Mutating a minibinder against enterobactin synthase component D

A tyrosine near the end of the target's chain stood on one of several strands that, with nearby loops and helical residues, formed the site for a 63-residue minibinder. The target was enterobactin synthase component D from a Deltaproteobacteria bacterium, possibly a single domain of it. All structures were predicted, and the binding outcomes were computed from them rather than measured.

Target sequence: MAGLGLKKEIKGVGIDLESFSRSVDFKIRRHVCVDSELEWLESLPTKQANRALRIIFSAKESIFKCIYPGTKTYLTFKDAAVSVNETEKNFKFIIFKSFPGIIQQGFPHGGRYSEMDKMLLTSVYI

Starting binder: MYFSLSGDIQRVEESPNAITVYVRVDDKLVEIIARFEGDEIIFTFRDVDNPDKEGEIRLRRLR

Folding the sequences together gives this model.
Amino acid sequence: MAGLGLKKEIKGVGIDLESFSRSVDFKIRRHVCVDSELEWLESLPTKQANRALRIIFSAKESIFKCIYPGTKTYLTFKDAAVSVNETEKNFKFIIFKSFPGIIQQGFPHGGRYSEMDKMLLTSVYI
Amino acid sequence: MYFSLSGDIQRVEESPNAITVYVRVDDKLVEIIARFEGDEIIFTFRDVDNPDKEGEIRLRRLR
Repeated sequence: MAGLGLKKEIKGVGIDLESFSRSVDFKIRRHVCVDSELEWLESLPTKQANRALRIIFSAKESIFKCIYPGTKTYLTFKDAAVSVNETEKNFKFIIFKSFPGIIQQGFPHGGRYSEMDKMLLTSVYI
Repeated sequence: MYFSLSGDIQRVEESPNAITVYVRVDDKLVEIIARFEGDEIIFTFRDVDNPDKEGEIRLRRLR
């Protein structure tokens, strides 16, 4: 595969960049989302649901990148639940596992996102 | 402090108060700048071929 990623890490910060220019296969929601997220997606019109799925996906990538340096553990998408606030362009999340000194299961945290010209940046800073 | 990012990274530039990363997404080259200002990190991002539009996130440590 092309392009080795940068191995420079900032503790307590994760970001993720996605493009909305291509449609996402909505089937991936079954692998990415927990039940509360699926219920939210089902409440949305098709265009908004596809966009929302991309936001959830990117938010989870940012969460995992944020905590990986301290946990040395790759989480699955099912290990987090994300709640998006589209008006404020932020999200809240919990993790279903505890890592002492880093993050406690069930404790609410937050992140932010920004959209620009069919691109999405999500970020987490704990 | 370490910055955690993965993807099709083309270039990284680092200065005392900022890290600039160039990432290819689809057919676009995206510039992401992280600026460190006290307790805040300010991210901006833009398509280098359409620089008049810029997205921004301001983060404060949420401990």

Each mutant was made from the incumbent, the best design up to that point, and compared with it. All mutations were in the binder.

1. L59Q changed a leucine on the binder's sixth strand that rested against the target's Arg112, Ser123 and Tyr125. The mutation was predicted to be an improvement, and the mutant became the incumbent. Gln59 still met Arg112 and Tyr125 and now hydrogen-bonded to Ser123, although binder Phe36 lost touch with target Ile10. An amide probably suited this partly polar patch better than a hydrocarbon did.

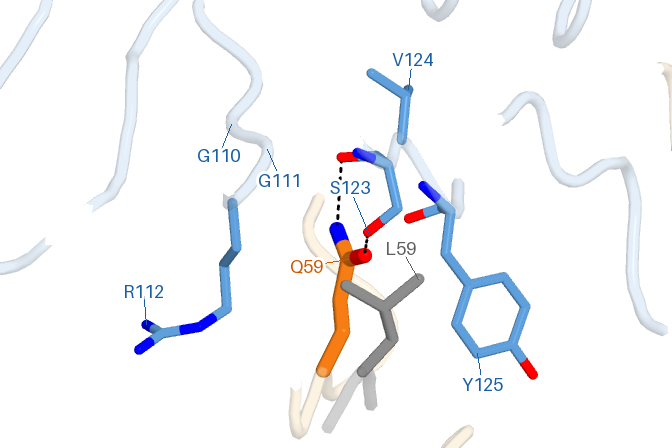
L59Q near target Arg112, Ser123 and Tyr125, with the old side chain gray, the new one orange and target residues blue. Dashes in these pictures mark polar contacts in a single prediction; the discussion ignores those that don't recur across predictions.

2. M1P, I19D and R60H came together. Binder Met1 lay against target Ile10 and Tyr125, Ile19 had no regular partner, and Arg60 only grazed Tyr125. By the model's reckoning, the mutant bound about as well as the incumbent, which stayed. None of the new residues held a lasting contact, and binder Tyr2 let go of target Val13 and Pro69, suggesting that the start of the chain had some slack.

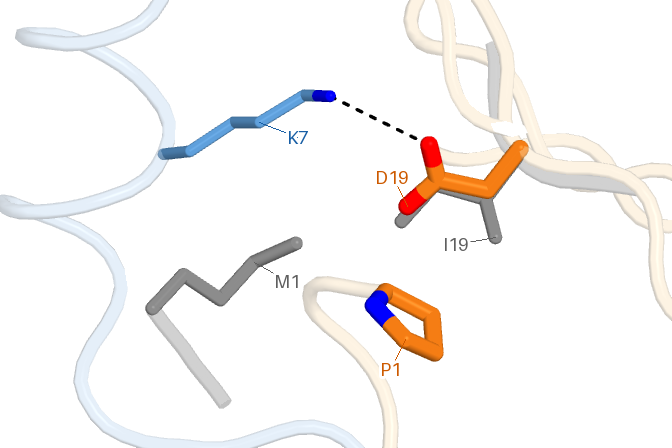
M1P and I19D, with the old binder laid onto the new pose and target Lys7 drawn.

3. S4A removed a hydroxyl from the binder's first strand. Ser4 paired its backbone with target Val13 and Ile15, leaned on Lys65 and hydrogen-bonded to that lysine's backbone. With the mutation made, the computed interaction was preserved, and the incumbent stood. Ala4 lost the bond to Lys65 but kept the rest, so the strand pairing probably mattered more than the hydroxyl.

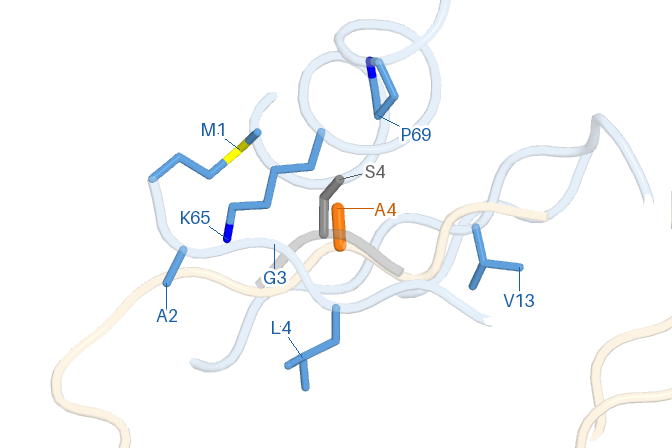
S4A with target Val13, Lys65 and Pro69.

4. R61F replaced an arginine in the binder's tail that lay along target Tyr125 and Ile126. Introducing it decreased the predicted affinity, and it was dropped. Phe61 settled against target Ile10 instead, while binder Ile41 lost Val13 and Tyr125. A rigid ring may have been unable to follow the path of the flexible, charged arginine.

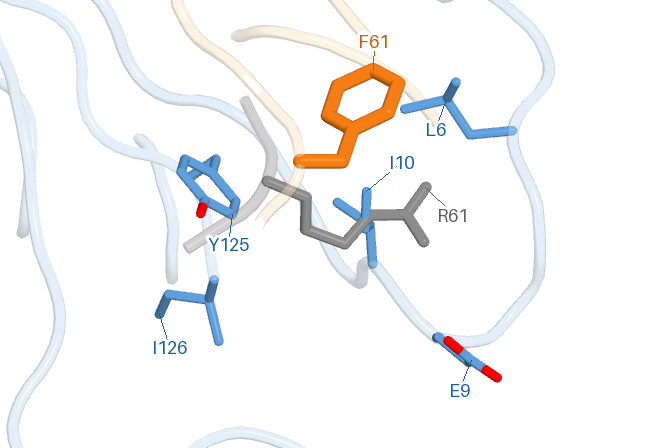
R61F with target Ile10, Tyr125 and Ile126.

5. L5Q, E14D and F45E were combined. Binder Leu5 touched target Ile15, and Glu14 had no consistent contact. Phe45, on the fifth strand, nestled among target Leu17, Ser114, Glu115, Met116, Met119 and Leu121. This mutant was modelled as a far weaker binder and was discarded. It could not be placed on the target with confidence. Putting a charge into Phe45's largely hydrophobic seat was the likeliest cause, though no single mutation was isolated.

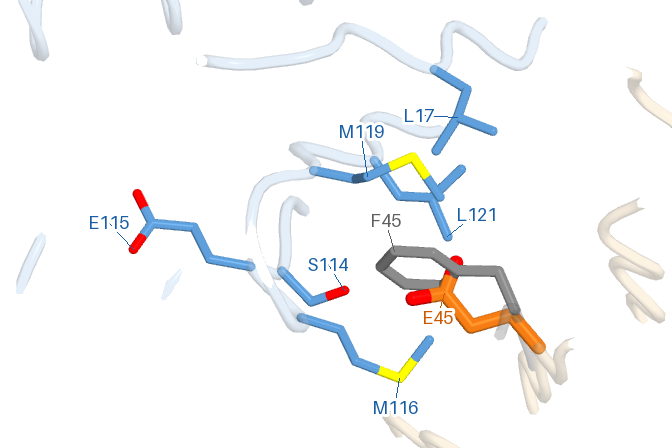
F45E with target Leu17, Met116, Met119 and Leu121.

6. G55L added a side chain to the binder's sixth strand, where glycine merely brushed target Ser114 and Met116. The computed verdict for binding was severe impairment, so glycine stayed. Leu55 reached target Glu115 and Met116, but binder Ile32 and Phe45 lost Leu17, and Phe43 lost Leu121. The extra bulk seemed to prop the binder away from the hydrophobic center of the site.

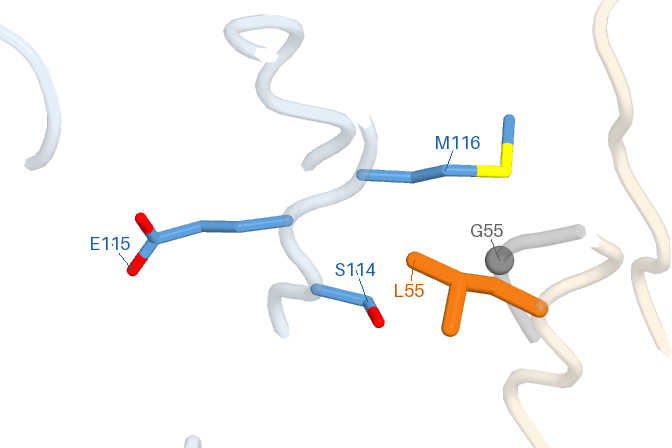
G55L with target Ser114, Glu115 and Met116.

7. M1F, Y2E and E54V were made together. Binder Met1 touched target Ile10 and Tyr125, Tyr2 paired its backbone with Val13 and rested on Pro69, and Glu54 skimmed Met116. The combination was likely a wash for predicted binding and was not kept. Phe1 moved to target Lys11 and Val13. Glu2 touched Lys7 and Pro69 and paired with Lys11, while Val54 remained marginal. The binder apparently traded one set of contacts for a comparable one.

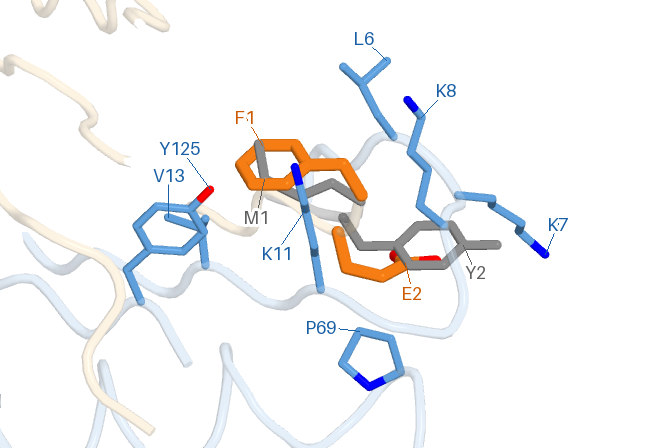
Y2E and M1F with target Lys7, Lys11, Val13 and Pro69.

8. F43S, E54R and E56Q altered the binder's fifth and sixth strands and the loop between them. Phe43 covered target Ile15, Leu121 and Ser123, Glu54 grazed Met116, and Glu56 made a backbone hydrogen bond to Ser114. The model rated the mutant level with the incumbent, which remained. Ser43 scarcely reached Ile15 and Leu121, Arg54 stayed peripheral, and Gln56 kept the bond. Binder Phe36 gained target Val13 and Tyr125, but the contacts did not clearly explain why losing the ring was tolerated.

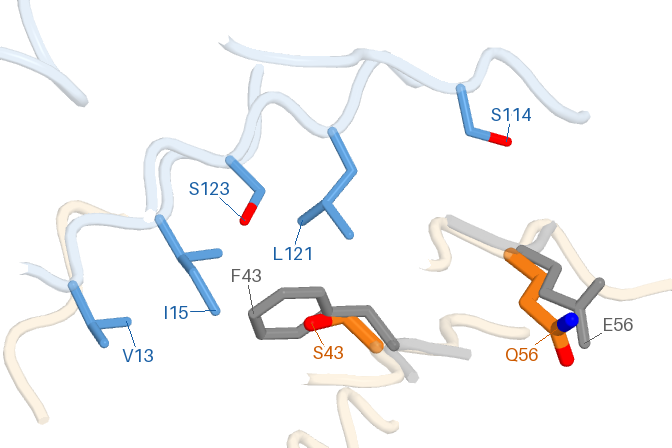
F43S and E56Q with target Ile15, Ser114, Leu121 and Ser123.

9. M1Q put a polar residue in place of the binder methionine that touched target Ile10 and Tyr125. The modelled interaction was about as strong afterward, and the incumbent was retained. Gln1 only brushed target Glu9 and Ile10, further suggesting that methionine's packing contributed little.

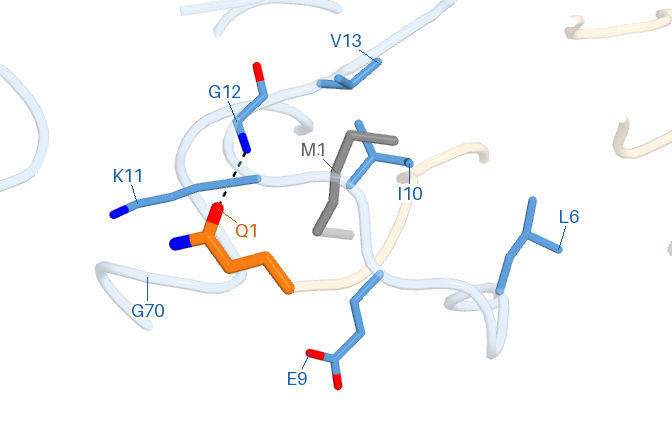
M1Q with target Glu9, Ile10 and Lys11.

10. I57V shortened a residue on the binder's sixth strand that fitted among target Arg112, Tyr113, Ser114, Leu121 and Thr122. This lowered the computed affinity and was rejected. Val57 no longer reached Thr122, and binder Phe45 lost Glu115. New hydrogen bonds from binder Lys28 and Asn50 to target Asp117 did not make up the difference. Isoleucine's extra carbon probably helped fill the space.

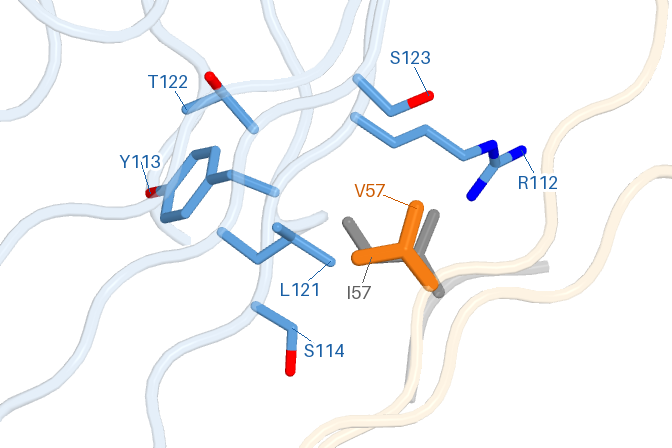
I57V with target Arg112, Tyr113, Ser114, Leu121 and Thr122.

11. T replaced I on the binder's fifth strand in I41T, where the isoleucine bridged target Val13 and Tyr125. The mutant was predicted to be a weaker binder and was set aside. Thr41 held neither contact. It had isoleucine's branching but was presumably too short and polar to span that hydrophobic gap.

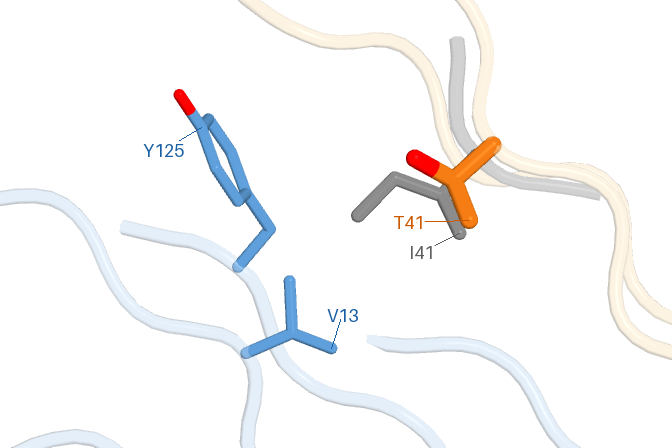
I41T with target Val13 and Tyr125.

12. R61Y returned to the binder arginine beside target Tyr125 and Ile126. The model's verdict was impairment, and arginine was kept. Tyr61 touched Tyr125 but not Ile126, and binder Ile41 again lost Tyr125. Both aromatic replacements thus disturbed the same neighbor, suggesting that a ring fitted poorly here with or without a hydroxyl.

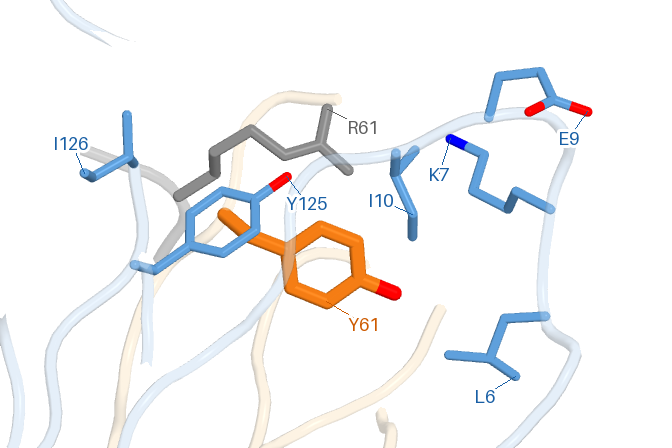
R61Y with target Glu9, Tyr125 and Ile126.

13. M1V, D47K and E54V came as a set. Binder Met1 touched target Ile10 and Tyr125, and Glu54 skimmed Met116. Asp47, on the fifth strand, grazed Met116 and Met119 and in the starting design had sat near the like-charged target Asp117. The set was a predicted improvement and became the incumbent. Lys47 formed a salt bridge with Asp117, hydrogen-bonded to its backbone and lay against Met119. Val1 touched target Lys11, and Val54 stayed marginal. The charge reversal was the most plausible source of the gain, but it was never tested alone.

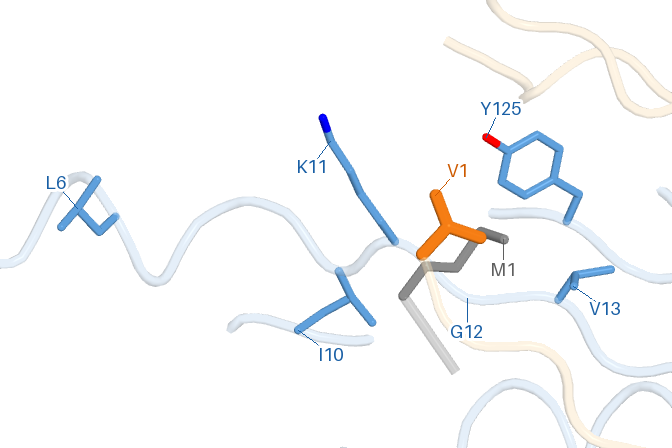
M1V with target Ile10, Lys11 and Tyr125.

14. L62N changed a leucine in the binder's tail that leaned on target His109. By the model's reckoning, this mutant bound more strongly, and it took over as incumbent. Asn62 touched target His109, Gly110 and Ile126, hydrogen-bonded to the backbones of Gly110 and Tyr125, and paired its own backbone with Tyr125. The amide probably fastened the tail to backbone groups that leucine's side chain could not engage.

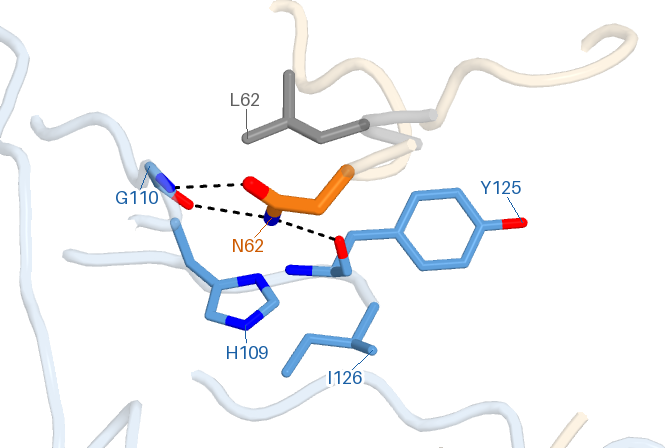
L62N with target His109, Gly110, Tyr125 and Ile126.

15. Y2M, E40Y and I57L were introduced together. Binder Tyr2 paired with target Lys11 and Val13 and rested on Pro69, Glu40 grazed Tyr125, and Ile57 sat among Arg112, Tyr113, Ser114, Leu121 and Thr122. The predicted interaction was badly undermined, and the incumbent stayed. Met2 kept only the Val13 pairing, Tyr40 found no stable partner, and Leu57 exchanged Thr122 for Ser123. Binder Val23 also lost target Leu17. Altered branching at position 57 may have contributed, but the blame could not be divided.

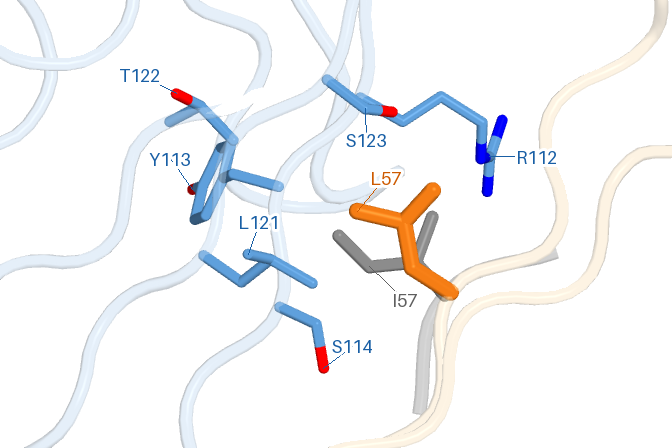
I57L with target Arg112, Leu121, Thr122 and Ser123.

16. I41Y enlarged the binder residue spanning target Val13 and Tyr125. It reduced the predicted affinity and was not carried forward. Tyr41 kept both contacts and added target Leu4, but binder Tyr2 lost its pairing with Lys11, Ile32 lost Ile15, and Gln59 lost a hydrogen bond to Arg112's backbone. Taken with I41T, this suggested a need for a medium-sized nonpolar side chain.

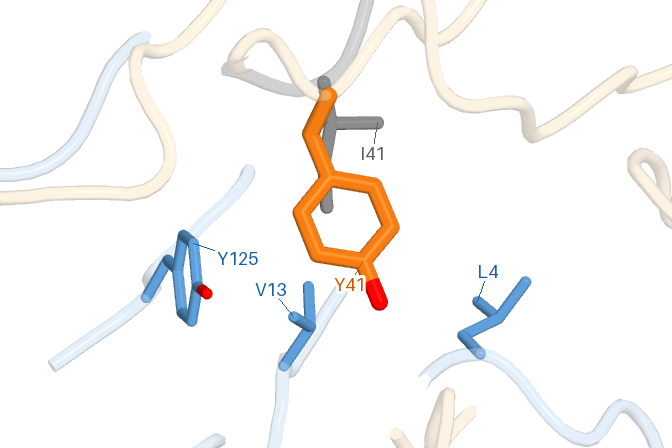
I41Y with target Leu4, Val13 and Tyr125.

17. R58M replaced an arginine on the binder's sixth strand that made a backbone hydrogen bond to target Arg112. The mutant was computed to be a much weaker binder and was rejected. The pose shifted, leaving Met58 without a lasting contact. Binder Tyr2 lost target Lys11 and Phe43 lost Leu121, while Asp39 and Ile41 found Lys8 and Ile10. Methionine can make the same backbone bonds, so the contacts did not explain why the binder moved.

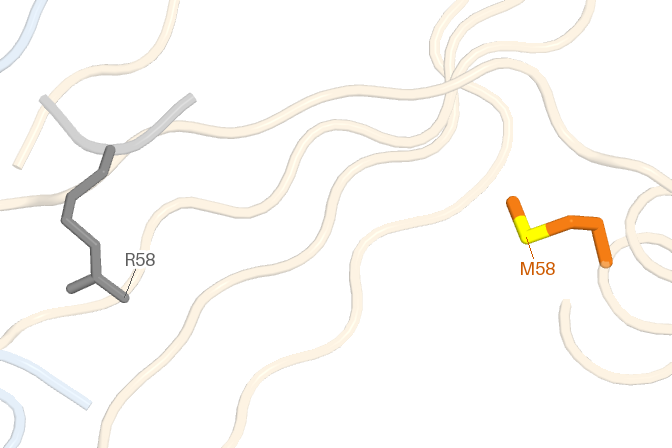
R58M, with the old binder laid onto the new pose and no target residue near enough to draw.

18. F43S, this time alone, removed the binder ring covering target Ile15, Leu121 and Ser123. The predicted result was impaired binding, and phenylalanine stayed. Ser43 hardly reached Ile15 and Leu121, binder Val23 lost target Leu17, and Ser4 lost its bond to Lys65. Uncovering the hydrophobic patch probably carried a cost, which the companion mutations or earlier background of mutant 8 may have masked.

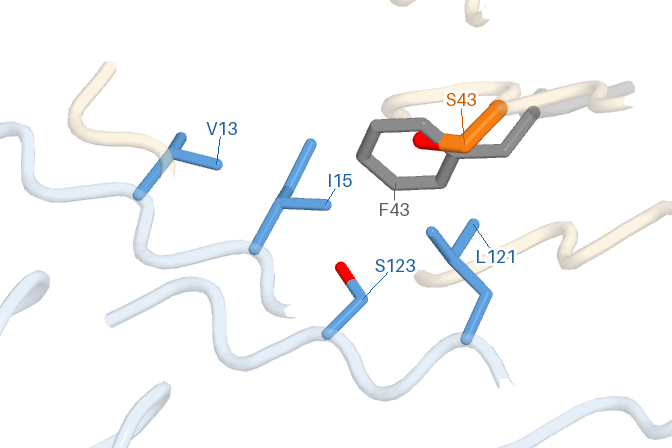
F43S with target Val13, Ile15, Leu121 and Ser123.

19. D26L changed a binder loop aspartate that hydrogen-bonded to target Ser19 and formed a salt bridge with Arg22. In the model it was a wash, and the incumbent stood. Leu26 only skimmed Ser19, Ser21 and Arg22. The lost polar bonds may have been worth little because water could compete for them.

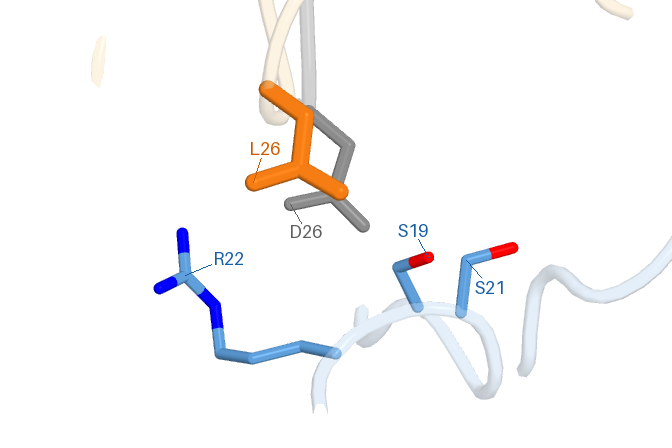
D26L with target Ser19, Ser21 and Arg22.

The best design overall was mutant 14, carrying M1V, D47K, E54V, L59Q and L62N. It was predicted to bind far better than the starting design, with a confidently modelled interface.

Final binder: VYFSLSGDIQRVEESPNAITVYVRVDDKLVEIIARFEGDEIIFTFRKVDNPDKVGEIRQRRNR

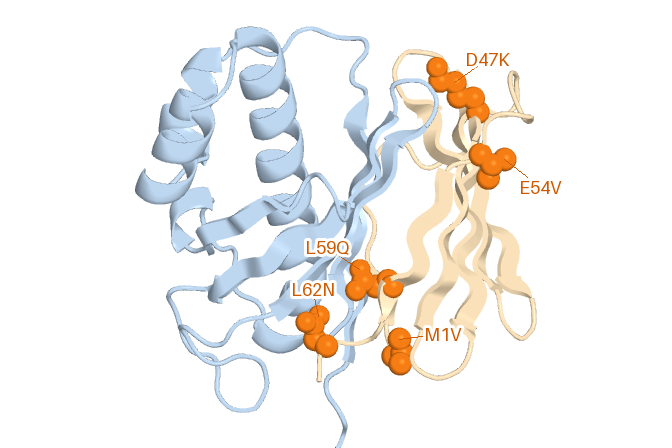
The final complex, with the target pale blue, the binder pale orange and side chains that differ from the start as orange spheres.

The predictions favored a binder that covered the target's hydrophobic strands closely. Binder Phe43 and Phe45 supplied rings over target Ile15, Leu17, Met119 and Leu121, supported by binder Val23, Val25, Val30 and Ile32. Isoleucine was preferred at position 41, between target Val13 and Tyr125, and at position 57, beside Leu121 and Thr122. Backbone bonds held the edges, from binder positions 2 and 4 to target Lys11, Val13 and Ile15, and from 56 and 58 to Ser114 and Arg112.

Around that center, the predictions favored polar side chains with specific partners: binder Gln59 for target Ser123, Asn62 for the backbones of Gly110 and Tyr125, and probably Lys47 for Asp117. Binder positions 1, 4, 26 and 54 tolerated the changes tried. The predictions argued against bulk at Gly55, aromatic rings at 61, methionine in place of Arg58, a much larger or smaller residue at 41, trimming Phe43 or Ile57 and, less certainly, a charge at 45.